# Nanobody variants against a Clostridiaceae mRNA interferase

A lysine on a loop of the target, an mRNA interferase from Clostridiaceae, stood out at the binding site: it formed a salt bridge with the starting nanobody, while most other contacts fell on the target's strands. All structures and binding effects described here were computed, and none was measured.

Target sequence: MKIYRNSIIMVDFGELQGSVQKGIRPGVVIQNDIGNKYSTTTIVVPITGRIKKTLPTHHELSSKNYCCLKCDSTILAEQVITISKEQILDIIGHLRDEDEFKLNEILAISMNIKTTEI

Starting nanobody: EVQLVESGGGLVQAGGSLRLSCAASGFTVSKGFMDWYRQAPGKQRVVVASILSKGTTWYSNSVKGRFTISRDNAKNTVYLQMNSLKPEDTAVYYCAAMKYDEPVRRSYAYWGQGTQVTVSS

Predicted starting complex, target first:
């Protein structure tokens, strides 16, 4: 199974505690493609369908644009998790360019990464 | 050409059961992402059950414990067994398939025509 940065995948997150996403749900691959090719692990952020309060680290995806998503959904860039590739159940899609750009913005916010000041 | 044909809908009393079938052609049900959706009058179409290519199943909270999705790979058919039916289960039920084409990085969705399920009280 070949995964790439910005692949939309179905993941078994298992049982996690607190506000961290758990169970079977989609996610976005955020690991670089050298890591994706050679590592037994990858790095993902989950996608969820229901959100009452949005954060600056969230980005909405419309199911009209993503037939792989069952409903309008939200990327949660504050919930970065390393997973084993064995937890990947399927590859279901790939982000559009405009959503890739936005994903990079919300990851930078989540990780407190500043753009170039020069 | 992908075609999905639902059957098995009808009128049933509350507490009863129905089994929906989705016969696929041009698409291998074991190699795709297969869903059952429903659309009640005046409402949005929503997913109720899914079966992944590897056989893992998912259910919405409204049907979990009552509905079972399954497939028969030899018949290239997906089923929805609906037990303990309630009037709020009244809807048009649609079979859907999703295929991800890795070389072109695109997902394609295919839909059946729908089958009416009516649950009377």
């Amino acid at each position: 199974m070949k995964i790439y940065r910005n692949s939309i995948i179905m993941v078994d997150f298992g049982e996690l505690q607190g506000s961290v996403q758990k169970g079977i749900r989609p996610g976005v691959v955020i690991q670089n493609d050298i890591g994706n090719k050679y590592s037994t692990t990858t790095i993902v952020v989950p996608i969820t369908g229901r959100i009452k309060k949005t954060l600056p680290t969230h980005h909405e995806l419309s199911s009209k644009n993503y037939c792989c998503l069952k409903c309008d959904s939200t990327i949660l860039a504050e919930q970065v998790i390393t997973i084993s590739k064995e937890q990947i159940l399927d590859i279901i899609g790939h982000l559009r360019d405009e959503d890739e750009f936005k994903l990079n913005e919300i990851l930078a916010i989540s990780m407190n990464i500043k753009t170039t000041e020069i | 050409e992908v075609q999905l044909v639902e059957s098995g809908g009808g009128l049933v009393q509350a507490g009863g059961s129905l089994r929906l079938s989705c016969a696929a052609s041009g698409f291998t049900v074991s190699k795709g992402f297969m869903d059952w959706y429903r659309q009640a009058p005046g409402k949005q179409r929503v997913v109720v059950a899914s079966i992944l290519s590897k056989g893992t199943t998912w259910y919405s909270n409204s049907v979990k414990g009552r509905f079972t999705i399954s497939r028969d790979n030899a018949k290239n058919t997906v089923y929805l067994q609906m037990n303990s039916l309630k009037p709020e289960d009244t809807a048009v039920y649609y079979c859907a398939a999703m295929k991800y084409d890795e070389p072109v990085r695109r997902s394609y969705a295919y839909w059946g025509q729908g089958t009416q399920v009516t649950v009377s009280s």

Residues are numbered sequentially along each chain, not by an antibody scheme. The lysine, target Lys70, paired with binder Asp35 and lay against framework Val47. Of the nanobody's binding loops, CDR1 and CDR2 met target Met10, CDR2 also reached Leu89 and Asp90, and CDR3 covered Cys67, Cys68 and Ile91 through His94. Each round made one swap in the reference, the best design so far.

1. Swapping CDR3 arginine 105 to serine greatly reduced predicted binding. Arg105 had rested against target His94, and the variant could not be placed reliably. Serine may have been too short to replace that contact.

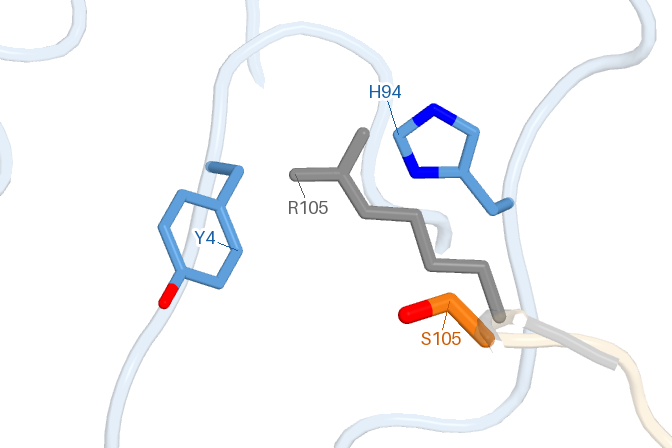
Arginine 105 (gray) to serine (orange), overlaid on the reference pose, with target Tyr4 and His94 (blue). Throughout, dashed lines are the polar contacts of just the one model drawn; the discussion ignores those that don't recur across predictions.

2. Changing arginine 105 to proline was predicted to weaken binding sharply. No dependable complex emerged to compare with arginine's contact at target His94. Proline lacks arginine's reach and restricts the backbone, either of which could have mattered.

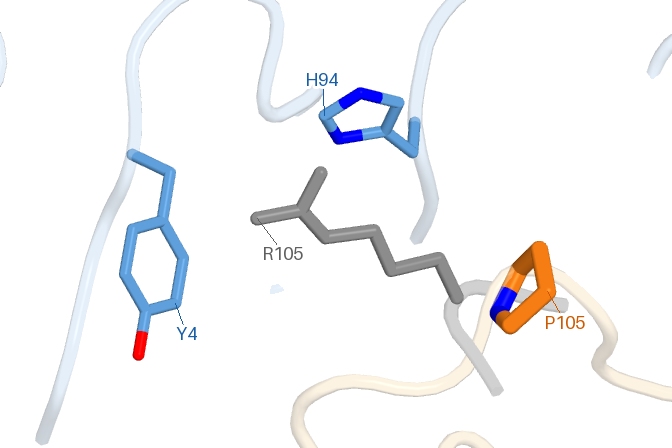
Arginine 105 to proline, overlaid on the reference pose, with target Tyr4 and His94.

3. With CDR3 tyrosine 100 changed to phenylalanine, the nanobody was predicted to bind worse. Tyr100 had lain across target Ile91, Ile92 and Gly93, whereas the variant's placement was uncertain. Only the hydroxyl was removed, suggesting that it contributed, although the contacts did not show how.

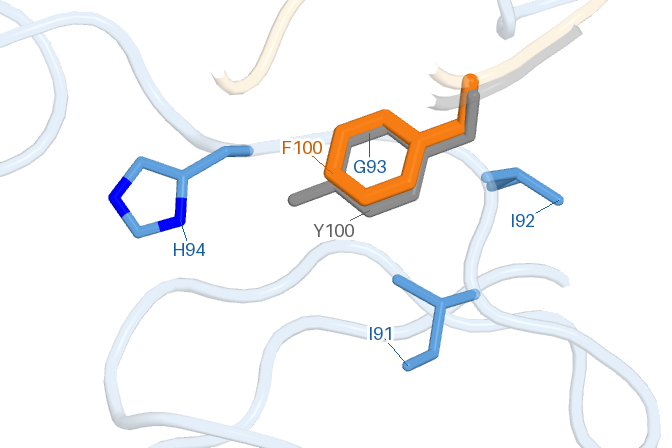
Tyrosine 100 to phenylalanine, with target Ile91 through His94.

4. The swap of CDR3 tyrosine 108 to leucine reduced predicted binding. Tyr108 had only grazed target Cys67, yet the variant had no well-defined binding position. So slight a contact did not explain the loss; the ring may have supported the loop itself.

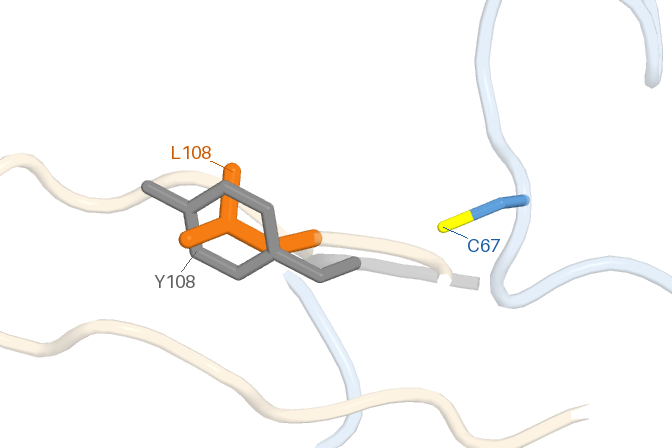
Tyrosine 108 to leucine, with target Cys67.

5. Changing CDR3 serine 107 to tryptophan gave a design predicted to bind far worse. Ser107 had hydrogen-bonded to the backbone of target Ile92. The new complex was unreliable, plausibly because a bulky indole could not fit where a small hydroxyl had approached the strand.

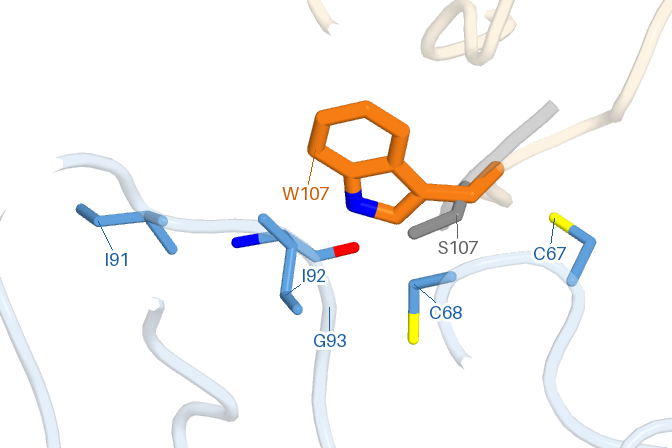
Serine 107 to tryptophan, overlaid on the reference pose, with target Cys67, Cys68 and Ile91 through Gly93.

6. Swapping CDR2 serine 50 to aspartate strongly reduced predicted binding. Ser50 had made marginal contact with target Lys70. A carboxylate might have paired with that lysine, but no trustworthy arrangement resulted, perhaps because binder Asp35 already supplied a negative charge there.

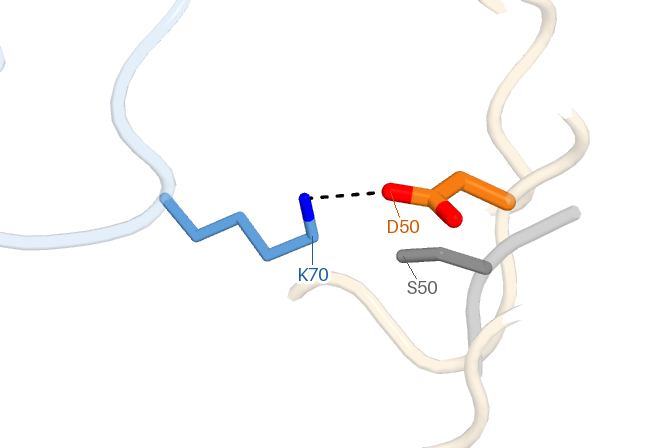
Serine 50 to aspartate, with target Lys70.

7. Changing arginine 105 to glutamine left predicted binding essentially unchanged. Gln105 lay against target His94 as arginine had, suggesting that a fairly long side chain sufficed without a positive charge. The starting design remained the reference.

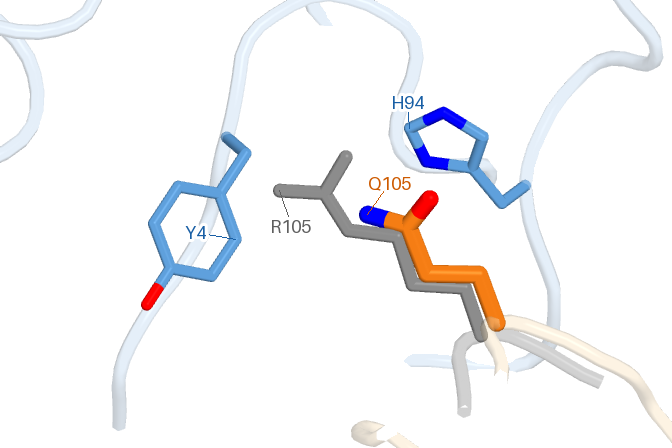
Arginine 105 to glutamine, with target Tyr4 and His94.

8. The swap of arginine 105 to asparagine was predicted to weaken binding greatly. The model was too uncertain to show whether contact with target His94 survived. Asparagine carries glutamine's amide on a chain one carbon shorter, which pointed to reach as the difference.

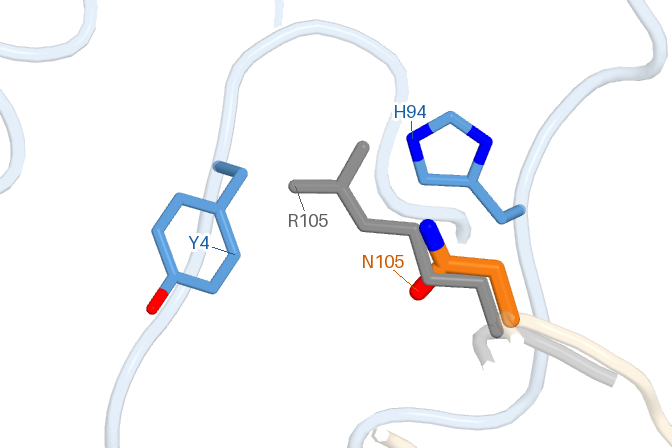
Arginine 105 to asparagine, with target Tyr4 and His94.

9. Swapping CDR1 phenylalanine 33 to tyrosine improved predicted binding. The ring kept its contact with target Met10, and the new side chain also lay against target Lys70 and hydrogen-bonded to it. Tyrosine may have suited this partly polar spot better than phenylalanine. The variant became the reference.

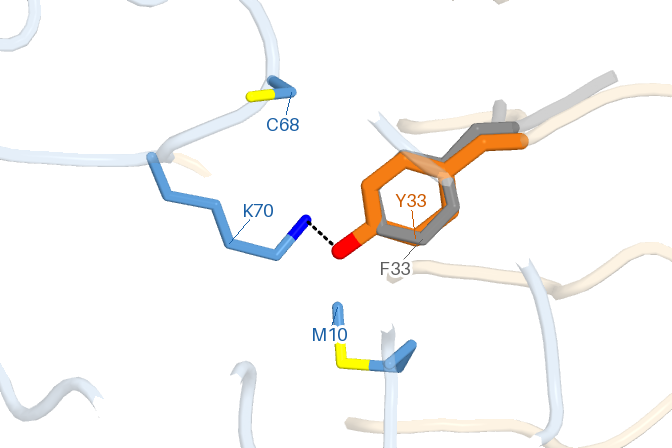
Phenylalanine 33 to tyrosine, with target Met10, Cys68 and Lys70.

10. With tyrosine 100 changed to leucine, predicted binding fell steeply. The ring had covered target Ile91 through Gly93, and the variant found no convincing fit. A branched aliphatic chain probably could not reproduce that flat contact.

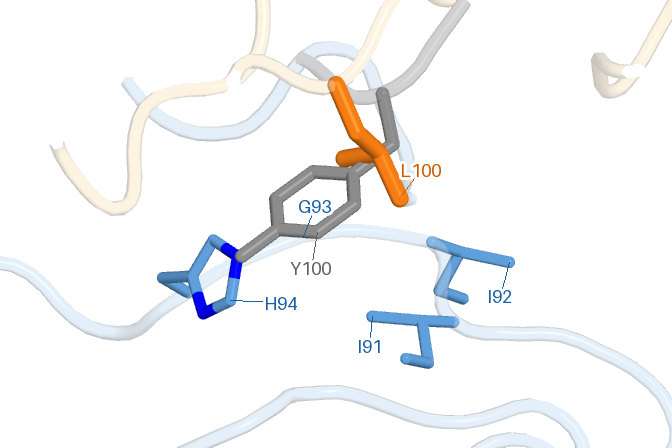
Tyrosine 100 to leucine, with target Ile91 through His94.

11. Changing arginine 105 to asparagine, now alongside binder Tyr33, again greatly reduced predicted binding. Arginine's contact with target His94 gave way to an unresolved interface, so the CDR1 change evidently did not compensate for the shorter side chain.

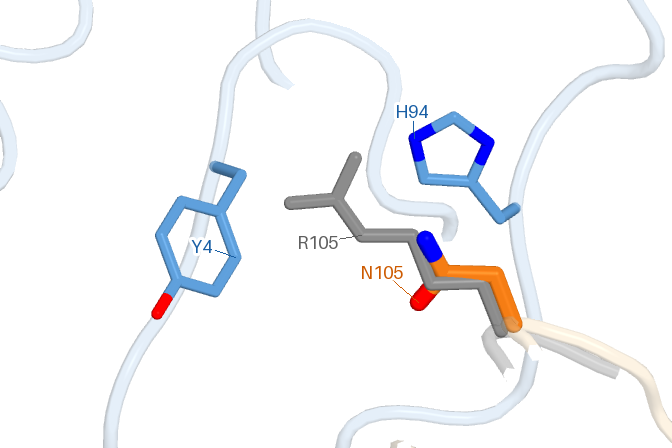
Arginine 105 to asparagine, with target Tyr4 and His94.

12. The swap of CDR3 glutamate 102 to tryptophan was predicted to weaken binding severely. Glu102 had only brushed target Tyr4, and the variant's orientation was uncertain. The contacts left the loss unexplained.

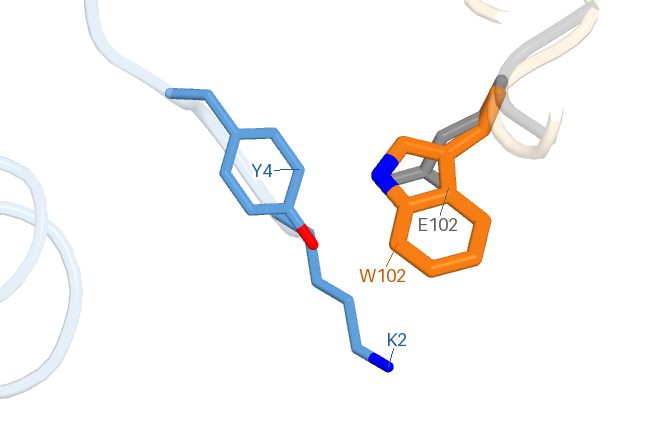
Glutamate 102 to tryptophan, with target Lys2 and Tyr4.

13. Changing serine 50 to arginine gave a nanobody predicted to bind much worse. In this reference Ser50 hydrogen-bonded to target Lys70; with arginine, no reliable complex formed in the model. Repulsion from the lysine was plausible, but aspartate had also fared badly, suggesting a need for a small, neutral residue.

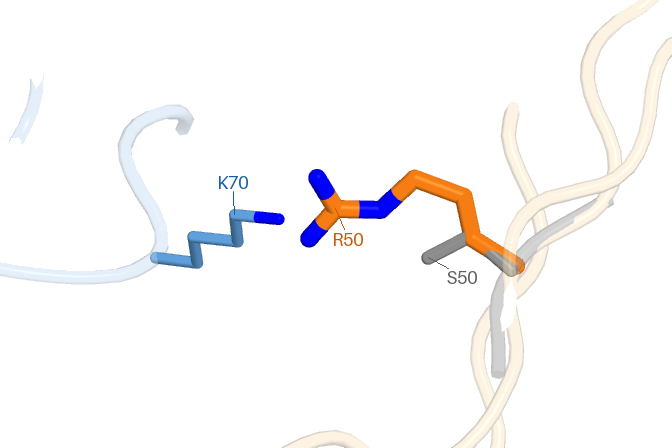
Serine 50 to arginine, with target Lys70.

14. Swapping tyrosine 33 to leucine was predicted to strengthen binding. Leu33 gave up the contact with target Met10 and the hydrogen bond to target Lys70, which it now only skimmed. Elsewhere, binder Glu102 settled against target Tyr4. The local contacts did not explain the gain, though the smaller side chain may have let the nanobody seat differently. Leu33 was carried forward.

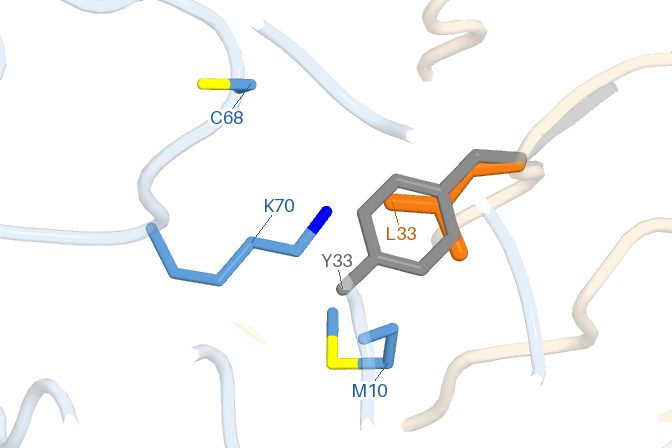
Tyrosine 33 to leucine, with target Met10, Cys68 and Lys70.

15. With CDR2 serine 53 changed to glutamate, predicted binding was greatly reduced. Ser53 had hydrogen-bonded to target Asp90, and the variant could not be positioned with confidence. Replacing a hydrogen-bond donor with a longer, negative side chain probably set like charges against each other.

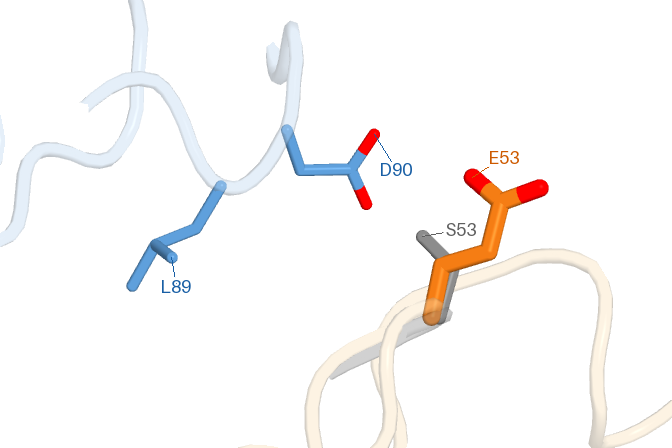
Serine 53 to glutamate, overlaid on the reference pose, with target Leu89 and Asp90.

16. Changing serine 107 to asparagine sharply reduced predicted binding. Serine had bonded to the backbone of target Ile92, but asparagine's contacts could not be established. Together with the tryptophan result, this suggested a space too tight for even a modestly larger polar group.

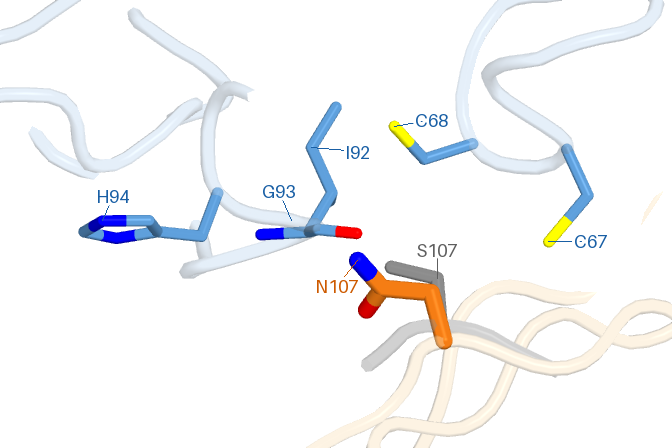
Serine 107 to asparagine, overlaid on the reference pose, with target Cys67, Cys68 and Ile92 through His94.

17. The swap of serine 53 to asparagine reduced predicted binding. Asn53 still hydrogen-bonded to target Asp90, which may be why it cost less than glutamate. The contacts did not account for the remaining loss, although serine's compactness may have allowed a better fit.

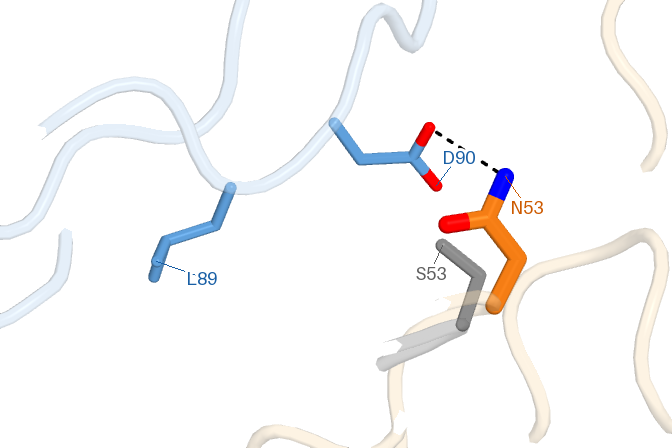
Serine 53 to asparagine, with target Leu89 and Asp90.

18. With CDR2 leucine 52 changed to phenylalanine, the design was predicted to bind better. Phe52 kept leucine's contacts with target Met10 and Leu89 and extended to Ile24 and Asp90. Binder Ser53 gained a hydrogen bond to the backbone of target Leu89 and another from its own backbone to Asp90, while binder Lys54 bonded to the backbone of target Glu86. The larger ring appeared to fill a hydrophobic patch and settle the loop around it. This variant became the reference.

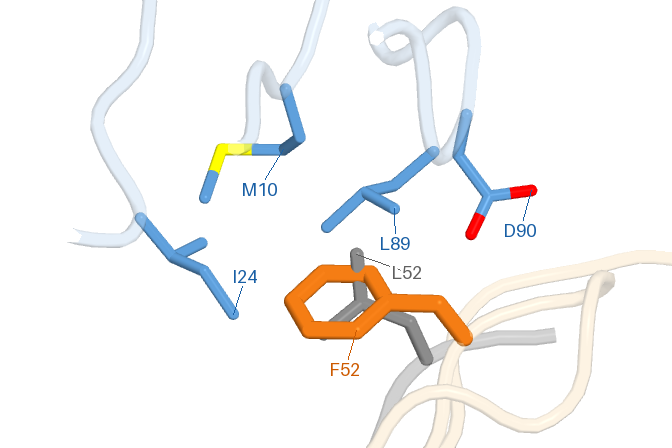
Leucine 52 to phenylalanine, with target Met10, Ile24, Leu89 and Asp90.

19. Swapping arginine 105 to proline in this reference greatly reduced predicted binding. Pro105 touched both target His94 and Tyr4, but binder Tyr100 lost its contact with His94, and binder Glu102 its contact with Tyr4. Touching His94 was therefore not enough, and proline probably distorted the surrounding loop.

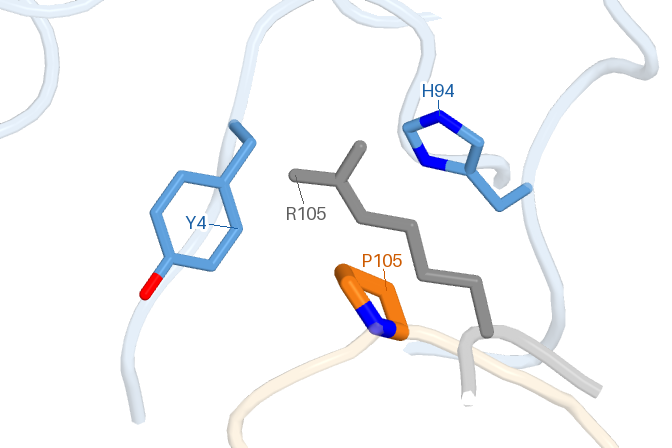
Arginine 105 to proline, with target Tyr4 and His94.

The best design came from round 18. It differed from the start by phenylalanine 33 to leucine and leucine 52 to phenylalanine, had a confidently modelled interface, and was predicted to bind far better.

Final nanobody: EVQLVESGGGLVQAGGSLRLSCAASGFTVSKGLMDWYRQAPGKQRVVVASIFSKGTTWYSNSVKGRFTISRDNAKNTVYLQMNSLKPEDTAVYYCAAMKYDEPVRRSYAYWGQGTQVTVSS

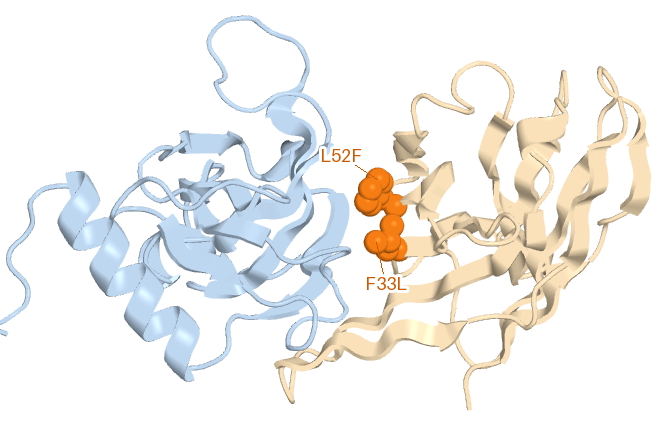
The final complex, with the target pale blue, the binder pale orange and side chains that differ from the start as orange spheres.

Overall, the predictions favored a binder that gripped target Leu89 through His94 with both CDR2 and CDR3. They preferred phenylalanine at binder position 52, over the target's Met10, Ile24 and Leu89 patch, and tyrosine at 100, along the strand. Serine suited positions 53 and 107, bonding to target Asp90 and the Ile92 backbone respectively. Position 105 called for a long, flexible side chain, arginine or glutamine, against target His94. At position 33, leucine outranked both aromatic residues despite making less contact.

The predictions disfavored enlarging the serines at binder positions 53 and 107, placing either charge at 50, and putting a short residue or proline at 105. They also argued against the replacements tried for Tyr100, Glu102 and Tyr108, even though the latter two initially made little contact with the target.